The binder covers a patch of loops and adjoining helices, rich in aromatic side chains, on a glutaredoxin domain-containing protein from Acytosteliales. It is a minibinder of 88 residues.

Target sequence: MSNNNNNNINRPILQERSKHAVDLTNNYFPEVINEVEQNIKEHDVVVVGMAYNPFVKNIRKELTDAGVPFKYLEYGSYFSAWDKRLAIKMWSGYPTFPQVFKSGELLGGYDVASASIKDGSFKNSTPESSSK

Starting binder: NNYTALEKAALKVLSSVKSEKVLDFLVKEFARIAKRQLREYLARHNATPEEKRQKARQVVQAAAIPLDLSIPSKEIDELVDALLKDFN

Predicted starting complex, target first:
């Protein structure tokens, strides 16, 4: 085991929660979470975002320009659906948009996804099926 | 122009927002949040220049989160420089 101090600060995810706390989070917009989960199962690349967000717009353009097929799911804007977006953040653990998924894994936001396009990672496991 | 240095830098970073109204909102809210946090920190601390810059980086990164902004790491230093320029 590496003993490199302060290279990786591993933030734990709280496991000791009351039934009430678990039930509240599990019941918070489950239909939204189900929709996202179904899409990441059905599509190799999924972008979850919101209207007017510049980095959501930017990553969609970069994926398109790179010829990478993707499914885009939009939940509101700066003026609506704050609750649905909160549910998504609670589920994914990621605090901003876009949230970019590749092969069912959350990669991250714009910075990570843009870098992954540039290094060719998105094309290494391109689906053989039609993307139309 | 009435934009501060931080607001000008934020306009550049957020330039793909097509709505002038939304862009103005995001730029001003981002700047307001970051400036408030740095001002409050400096009011409570006798910070060295290095400590001030470290805090400025933290507040720039933190101000992006409530606005759902995934700011590229390469842009953070430009925003920090601009924030510090707006403080004496």

Every structure and every effect on binding here is a computed prediction, with nothing measured. All mutations are in the binder, and each mutant is built on and compared with the current lead, at first the starting design.

The first mutant is L14I+S70A+P72E. L14 in helix 1 and the loop residues S70 and P72 all touch target F55; S70 also hydrogen-bonds to the backbone of target Y110, and P72 rests against that residue. Put simply, the combination is predicted to make this binder stick much less tightly. No reliable bound arrangement emerges. Losing a hydroxyl and placing a charge beside aromatic rings could both hurt, but the mutations cannot be judged separately.

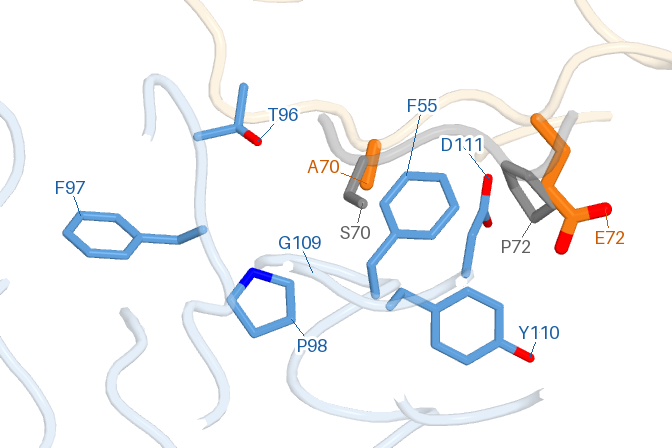
S70A and P72E near target F55, Y110 and D111, with old side chains gray, new ones orange and target residues blue. These views use one predicted model apiece and draw its polar contacts as dashes; the discussion ignores those that don't recur across predictions.

P66Y replaces a proline in helix 3 that has no lasting contact with the target. The P66Y variant is predicted to bind better, and becomes the current lead. The tyrosine makes no lasting contact either, though binder P72 now reaches target D111. The contacts do not explain the gain; removing a proline may let the helix form more regularly.

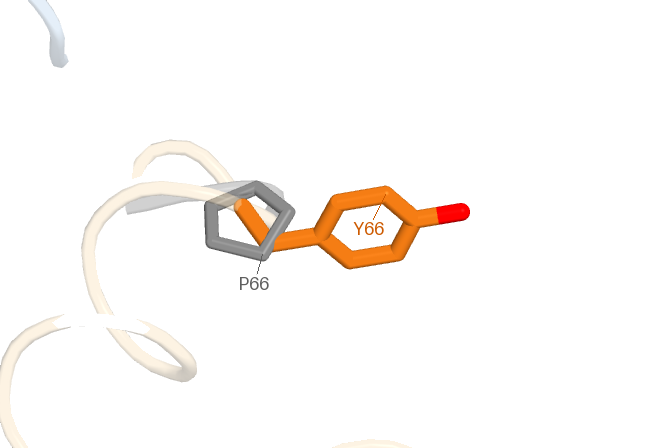
P66Y, with no target residue close enough to be drawn.

S70F changes the loop serine that hydrogen-bonds to the backbone of target Y110. When introduced into this binder, it greatly impairs predicted binding. The phenylalanine lies against target D111 and the hydrogen bond is gone. A bulky ring with no polar group seems a poor partner for backbone atoms and a carboxylate.

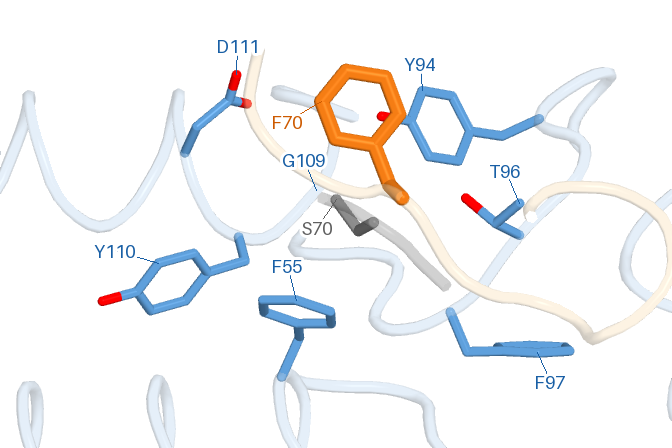
S70F among target Y94, T96, G109, Y110 and D111.

V22L lengthens a side chain in helix 2 that sits against target Y52 and F79. The computed outcome is a large loss of binding. Leucine keeps Y52 but loses F79. In the preceding loop, binder S16 loses its hydrogen bond to the backbone of target P54, and binder K18 comes off target K57. The compact valine probably fits these rings in a way leucine cannot without shifting that loop.

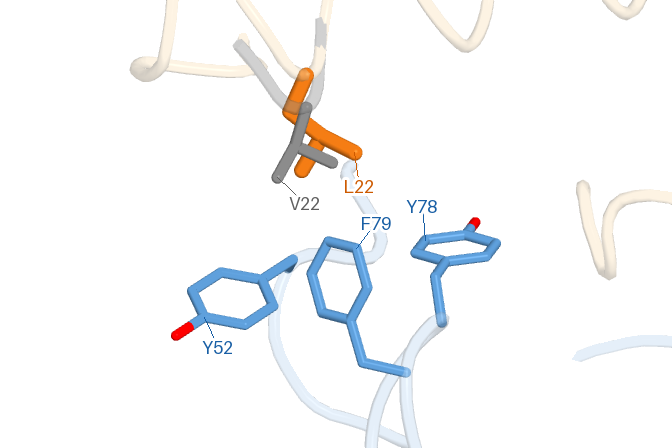
V22L beside target Y52, Y78 and F79.

Next comes S19M+I65L+P72L. Loop residue S19 touches target Y52, I65 in helix 3 touches target P95 and T96, and P72 touches target F55, Y110 and D111. The predicted outcome for binding is a steep decline. M19 keeps Y52, but L65 retains only P95 and L72 only D111. Binder S70 gains target F55, while the S16 and K18 contacts lost with V22L disappear again, as does that between binder V22 and target F79. Lost aromatic packing may matter, though no single mutation can be blamed.

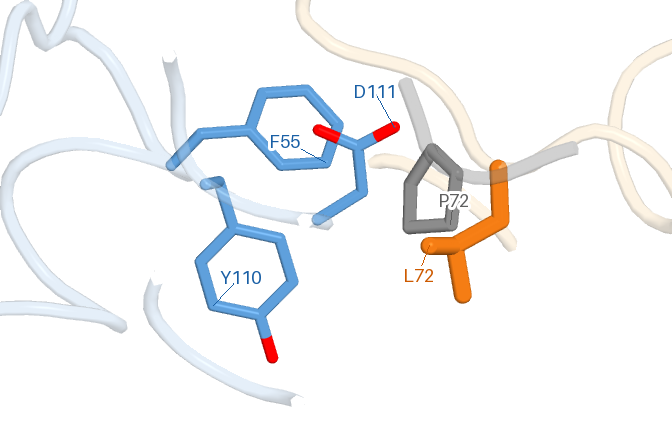
P72L beside target F55, Y110 and D111.

V17I adds a methyl group to a loop residue resting on target P54. Put simply, it is expected to make the binder stick far less tightly. Isoleucine still touches P54, but binder S16 loses its bond to that residue's backbone and binder K18 leaves target K57. There appears to be little spare room here, so even a small addition may displace the loop.

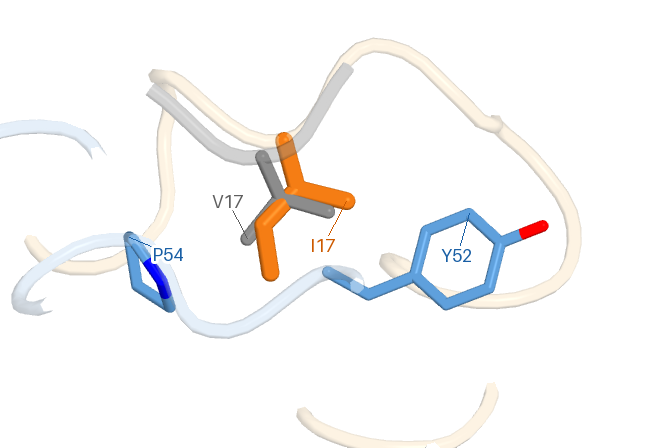
V17I next to target Y52 and P54.

K18Y replaces the loop lysine that lies along target K57, one positive charge near another. The K18Y variant is predicted to bind much worse. The modelling cannot place it on the target with confidence, so contacts offer no explanation. Removing an apparent charge repulsion is no guarantee of a gain.

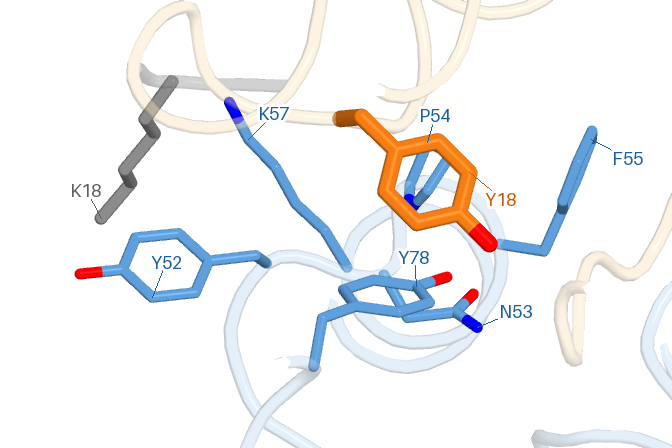
K18Y laid onto the earlier design's pose, near target Y52, P54 and K57.

L26F puts an aromatic ring in helix 2, where leucine leans on target Y78. When introduced into this binder, it severely impairs computed binding. Again no dependable bound structure results. The ring may be too large or rigid for the space beside Y78.

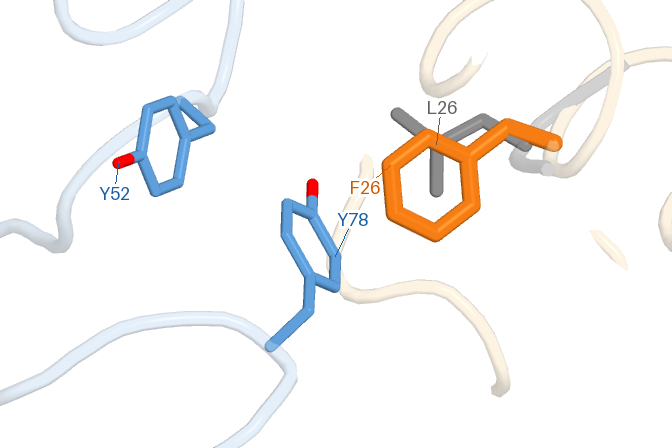
L26F near target Y52 and Y78.

L26A instead trims that same leucine, the partner of target Y78, to a methyl group. The predicted outcome is a large loss of binding. Alanine no longer holds contact with the target. Binder L67 now touches target Y78 and binder V13 touches target F55, but binder S16 loses its bonds to target P54 and N58, and binder K18 leaves target K57. Position 26 seems to need enough bulk to reach Y78, but less than a ring.

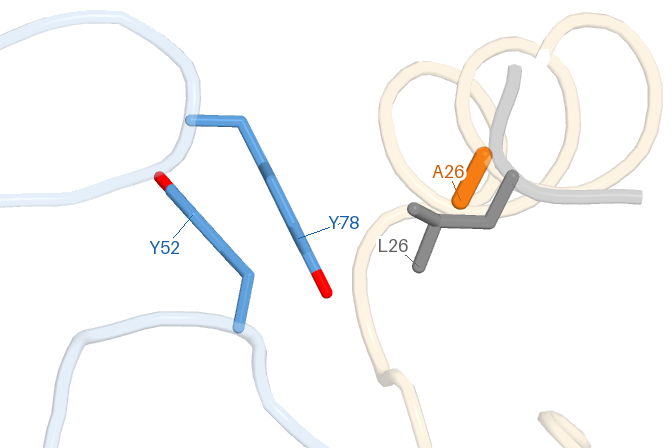
L26A near target Y52 and Y78.

The next mutant is L26M+A64Q+D68H. L26 touches target Y78, and A64 in helix 3 only grazes target T96. Loop residue D68 lies against target M50 and F97, hydrogen-bonds through its backbone to target N53, and forms a salt bridge with target K89. The modelled outcome for binding is a sharp decline. M26 keeps Y78, while Q64 has no stable contact. H68 adds packing with target Y78 and W82 and a backbone bond with F97, but the salt bridge becomes a hydrogen bond. Binder S16 and K18 lose the same contacts as with L26A. The missing negative charge is a plausible cause, though it is not isolated.

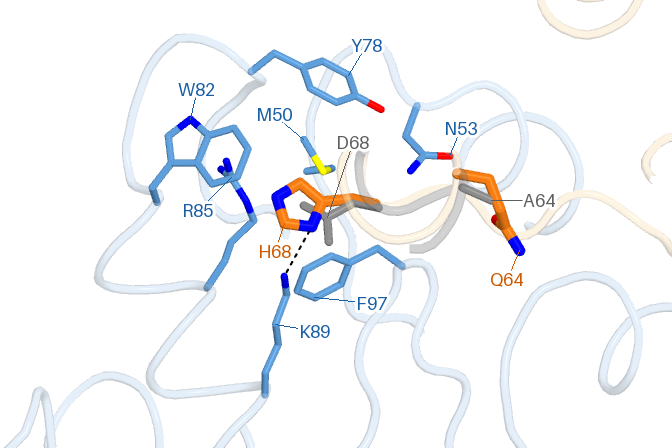
D68H and A64Q near target M50, N53, Y78, W82, R85, K89 and F97.

I71S swaps a hydrophobic loop residue touching target F55 for a small polar one. Put simply, it is predicted to make the binder stick less tightly. Serine only brushes target D111, and binder P72 loses target F55 and D111. Binder V13 and S70 pick up F55, apparently without replacing the nonpolar cover that isoleucine gives the ring.

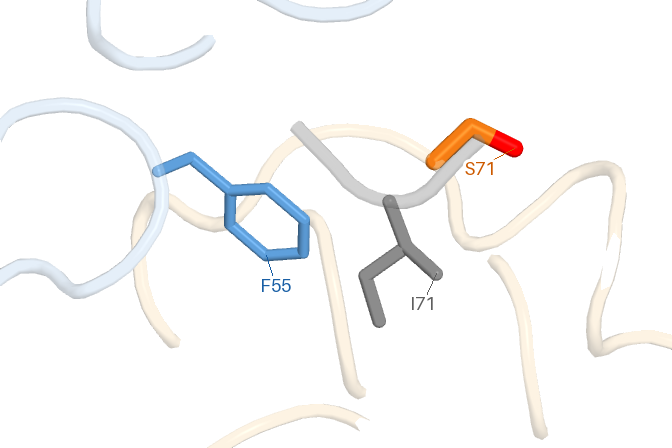
I71S beside target F55.

P72G removes the proline ring that meets target F55, Y110 and D111. The P72G variant is computed to bind worse. Glycine keeps just a faint contact with D111. Proline probably supplies both a surface for the aromatic rings and stiffness for the loop, and glycine offers neither.

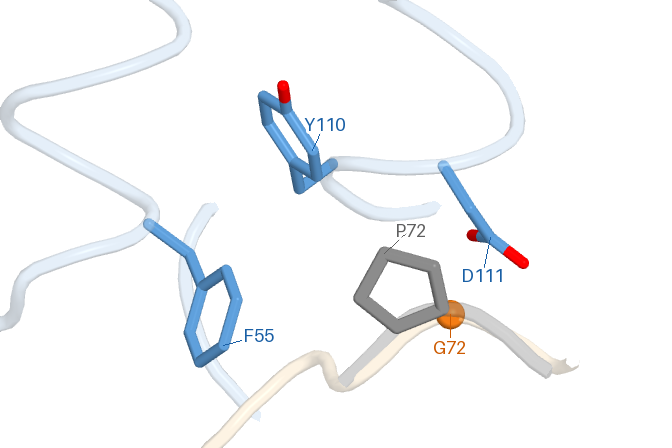
P72G near target F55, Y110 and D111.

S70D places a carboxylate where serine hydrogen-bonds to the backbone of target Y110. When introduced into this binder, it improves predicted binding, and this mutant becomes the current lead. Aspartate keeps that bond, adds hydrogen bonds to target Y94 and T96, and fits against Y94 and G109. The site seems to offer hydrogen-bond donors that a short acidic side chain can reach, which would also account for the poor showing of phenylalanine.

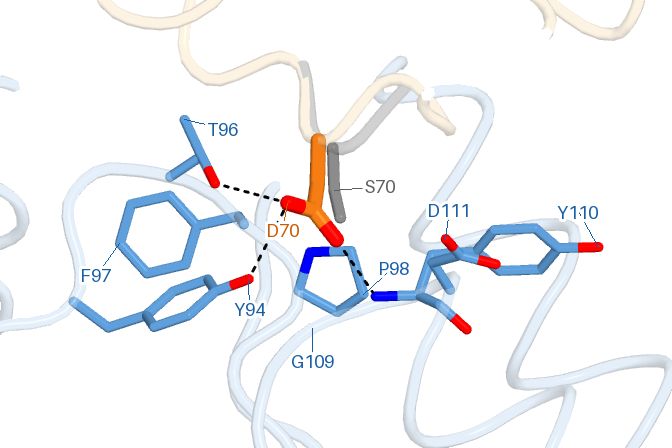
S70D among target Y94, T96, F97, G109 and Y110.

V17M puts a longer, flexible side chain in place of the valine on target P54. The expected outcome is a loss of binding. Methionine spreads over target Y52, N53 and P54, and binder F25 gains target Y78, but binder S19 loses target Y52 and binder V22 loses target F79. As with isoleucine, extra bulk seems to come at the neighbours' expense.

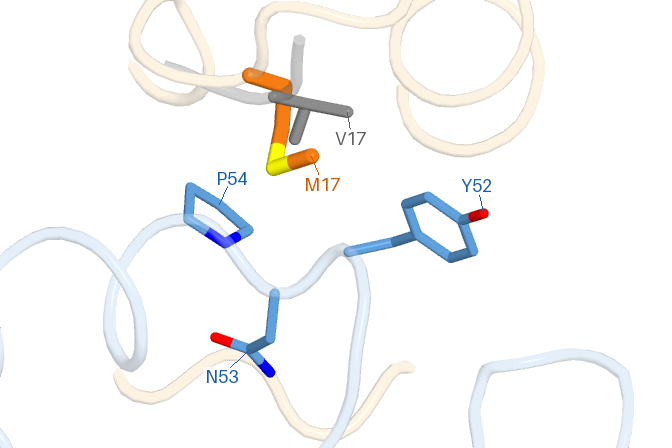
V17M against target Y52, N53 and P54.

Next is V13I+L14F+L38Y. In helix 1, V13 skims target F55 and L14 touches target P54 and F55; L38 in helix 2 has no persistent target contact. The predicted outcome for binding is an improvement, and all these mutations pass into the current lead. I13 now sits against F55, F14 keeps P54 and F55, and Y38 stays off the interface. Binder F25 gains target Y78, and binder D68 and D70 form backbone hydrogen bonds with target F97, although the backbone of binder S16 lets go of target K57. Fuller hydrophobic cover of F55 is a reasonable explanation, but credit belongs to the set.

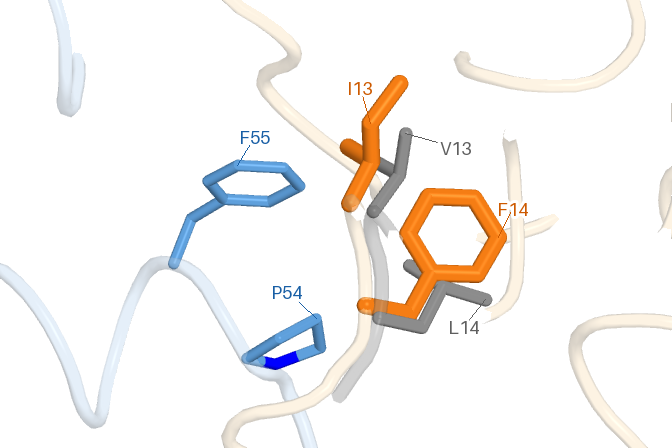
L14F and V13I beside target P54 and F55.

I65L moves the branch point of a helix 3 side chain that now touches target T96. Put simply, the binder is predicted to stick about as tightly as before, so the current lead stays. Leucine touches target P95 instead, and binder D70 loses its backbone bond with target F97. The position seems to tolerate either shape, hinting that I65L was not the main problem in S19M+I65L+P72L, though that mutant had a different background.

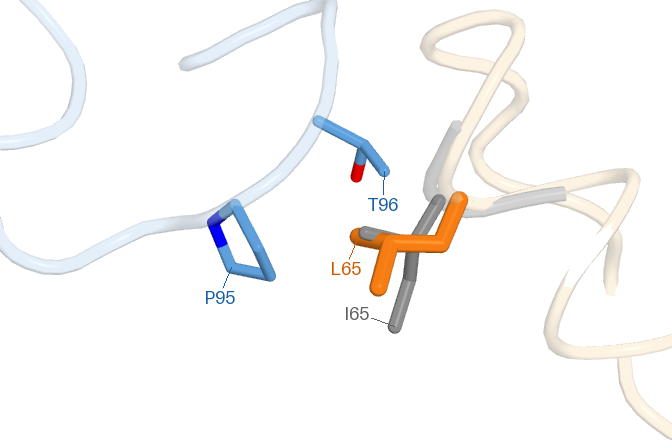
I65L next to target P95 and T96.

L26V shortens the leucine against target Y78. The L26V variant is predicted to bind about as well, and is not carried forward. Valine still reaches Y78, binder L67 joins it there, and binder F25 shifts from target Y78 to F79. Set beside alanine and phenylalanine on an earlier lead, this suggests that a medium-sized aliphatic side chain is what suits the position.

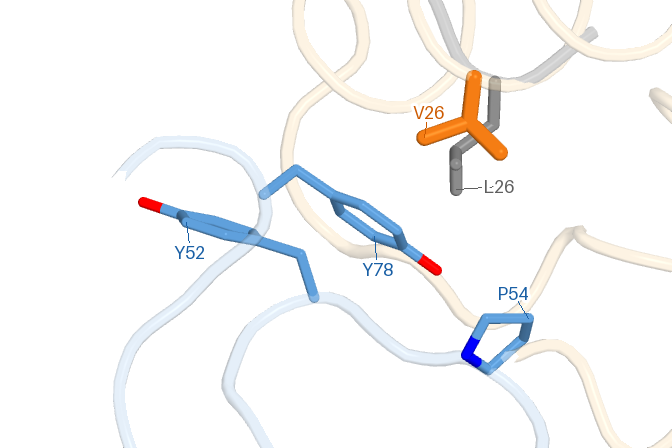
L26V near target Y52, P54 and Y78.

The best design overall is V13I+L14F+L38Y+P66Y+S70D. It has a confidently modelled interface and is predicted to bind far better than the starting design.

Final binder: NNYTALEKAALKIFSSVKSEKVLDFLVKEFARIAKRQYREYLARHNATPEEKRQKARQVVQAAAIYLDLDIPSKEIDELVDALLKDFN

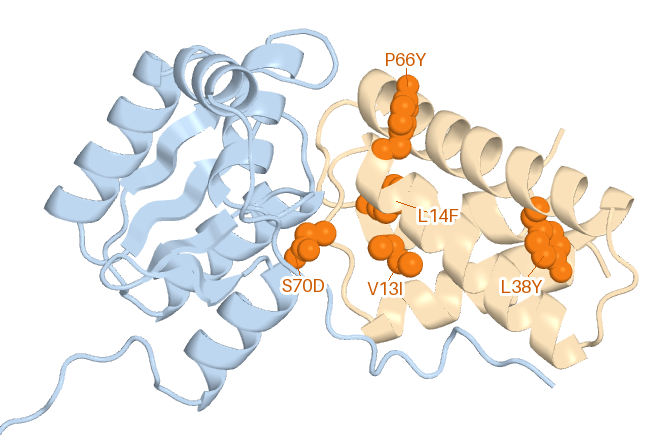
The final complex, with the target pale blue, the binder pale orange and side chains that differ from the start as orange spheres.

The predictions favor hydrophobic cover of target P54 and F55, supplied by binder I13, F14, L69, I71 and P72, with the proline also meeting target Y110. They favor aspartate at binder position 70, hydrogen-bonded to target Y94, T96 and the Y110 backbone. They are also consistent with keeping binder D68, which in the final design forms salt bridges with target R85 and K89, although it was never changed alone.

Along target Y52, P54, Y78 and F79, fit appears to matter more than bulk: valine at binder positions 17 and 22, leucine or valine at 26, and a loop that keeps binder S16 bonded to target P54 and N58. Binder position 65 accepts isoleucine or leucine, and tyrosine is preferred to proline at 66, away from direct contact. The predictions argue against larger side chains at binder 17 and 22, tyrosine at 18, phenylalanine at 26 or 70, and cutting back to alanine at 26, serine at 71 or glycine at 72.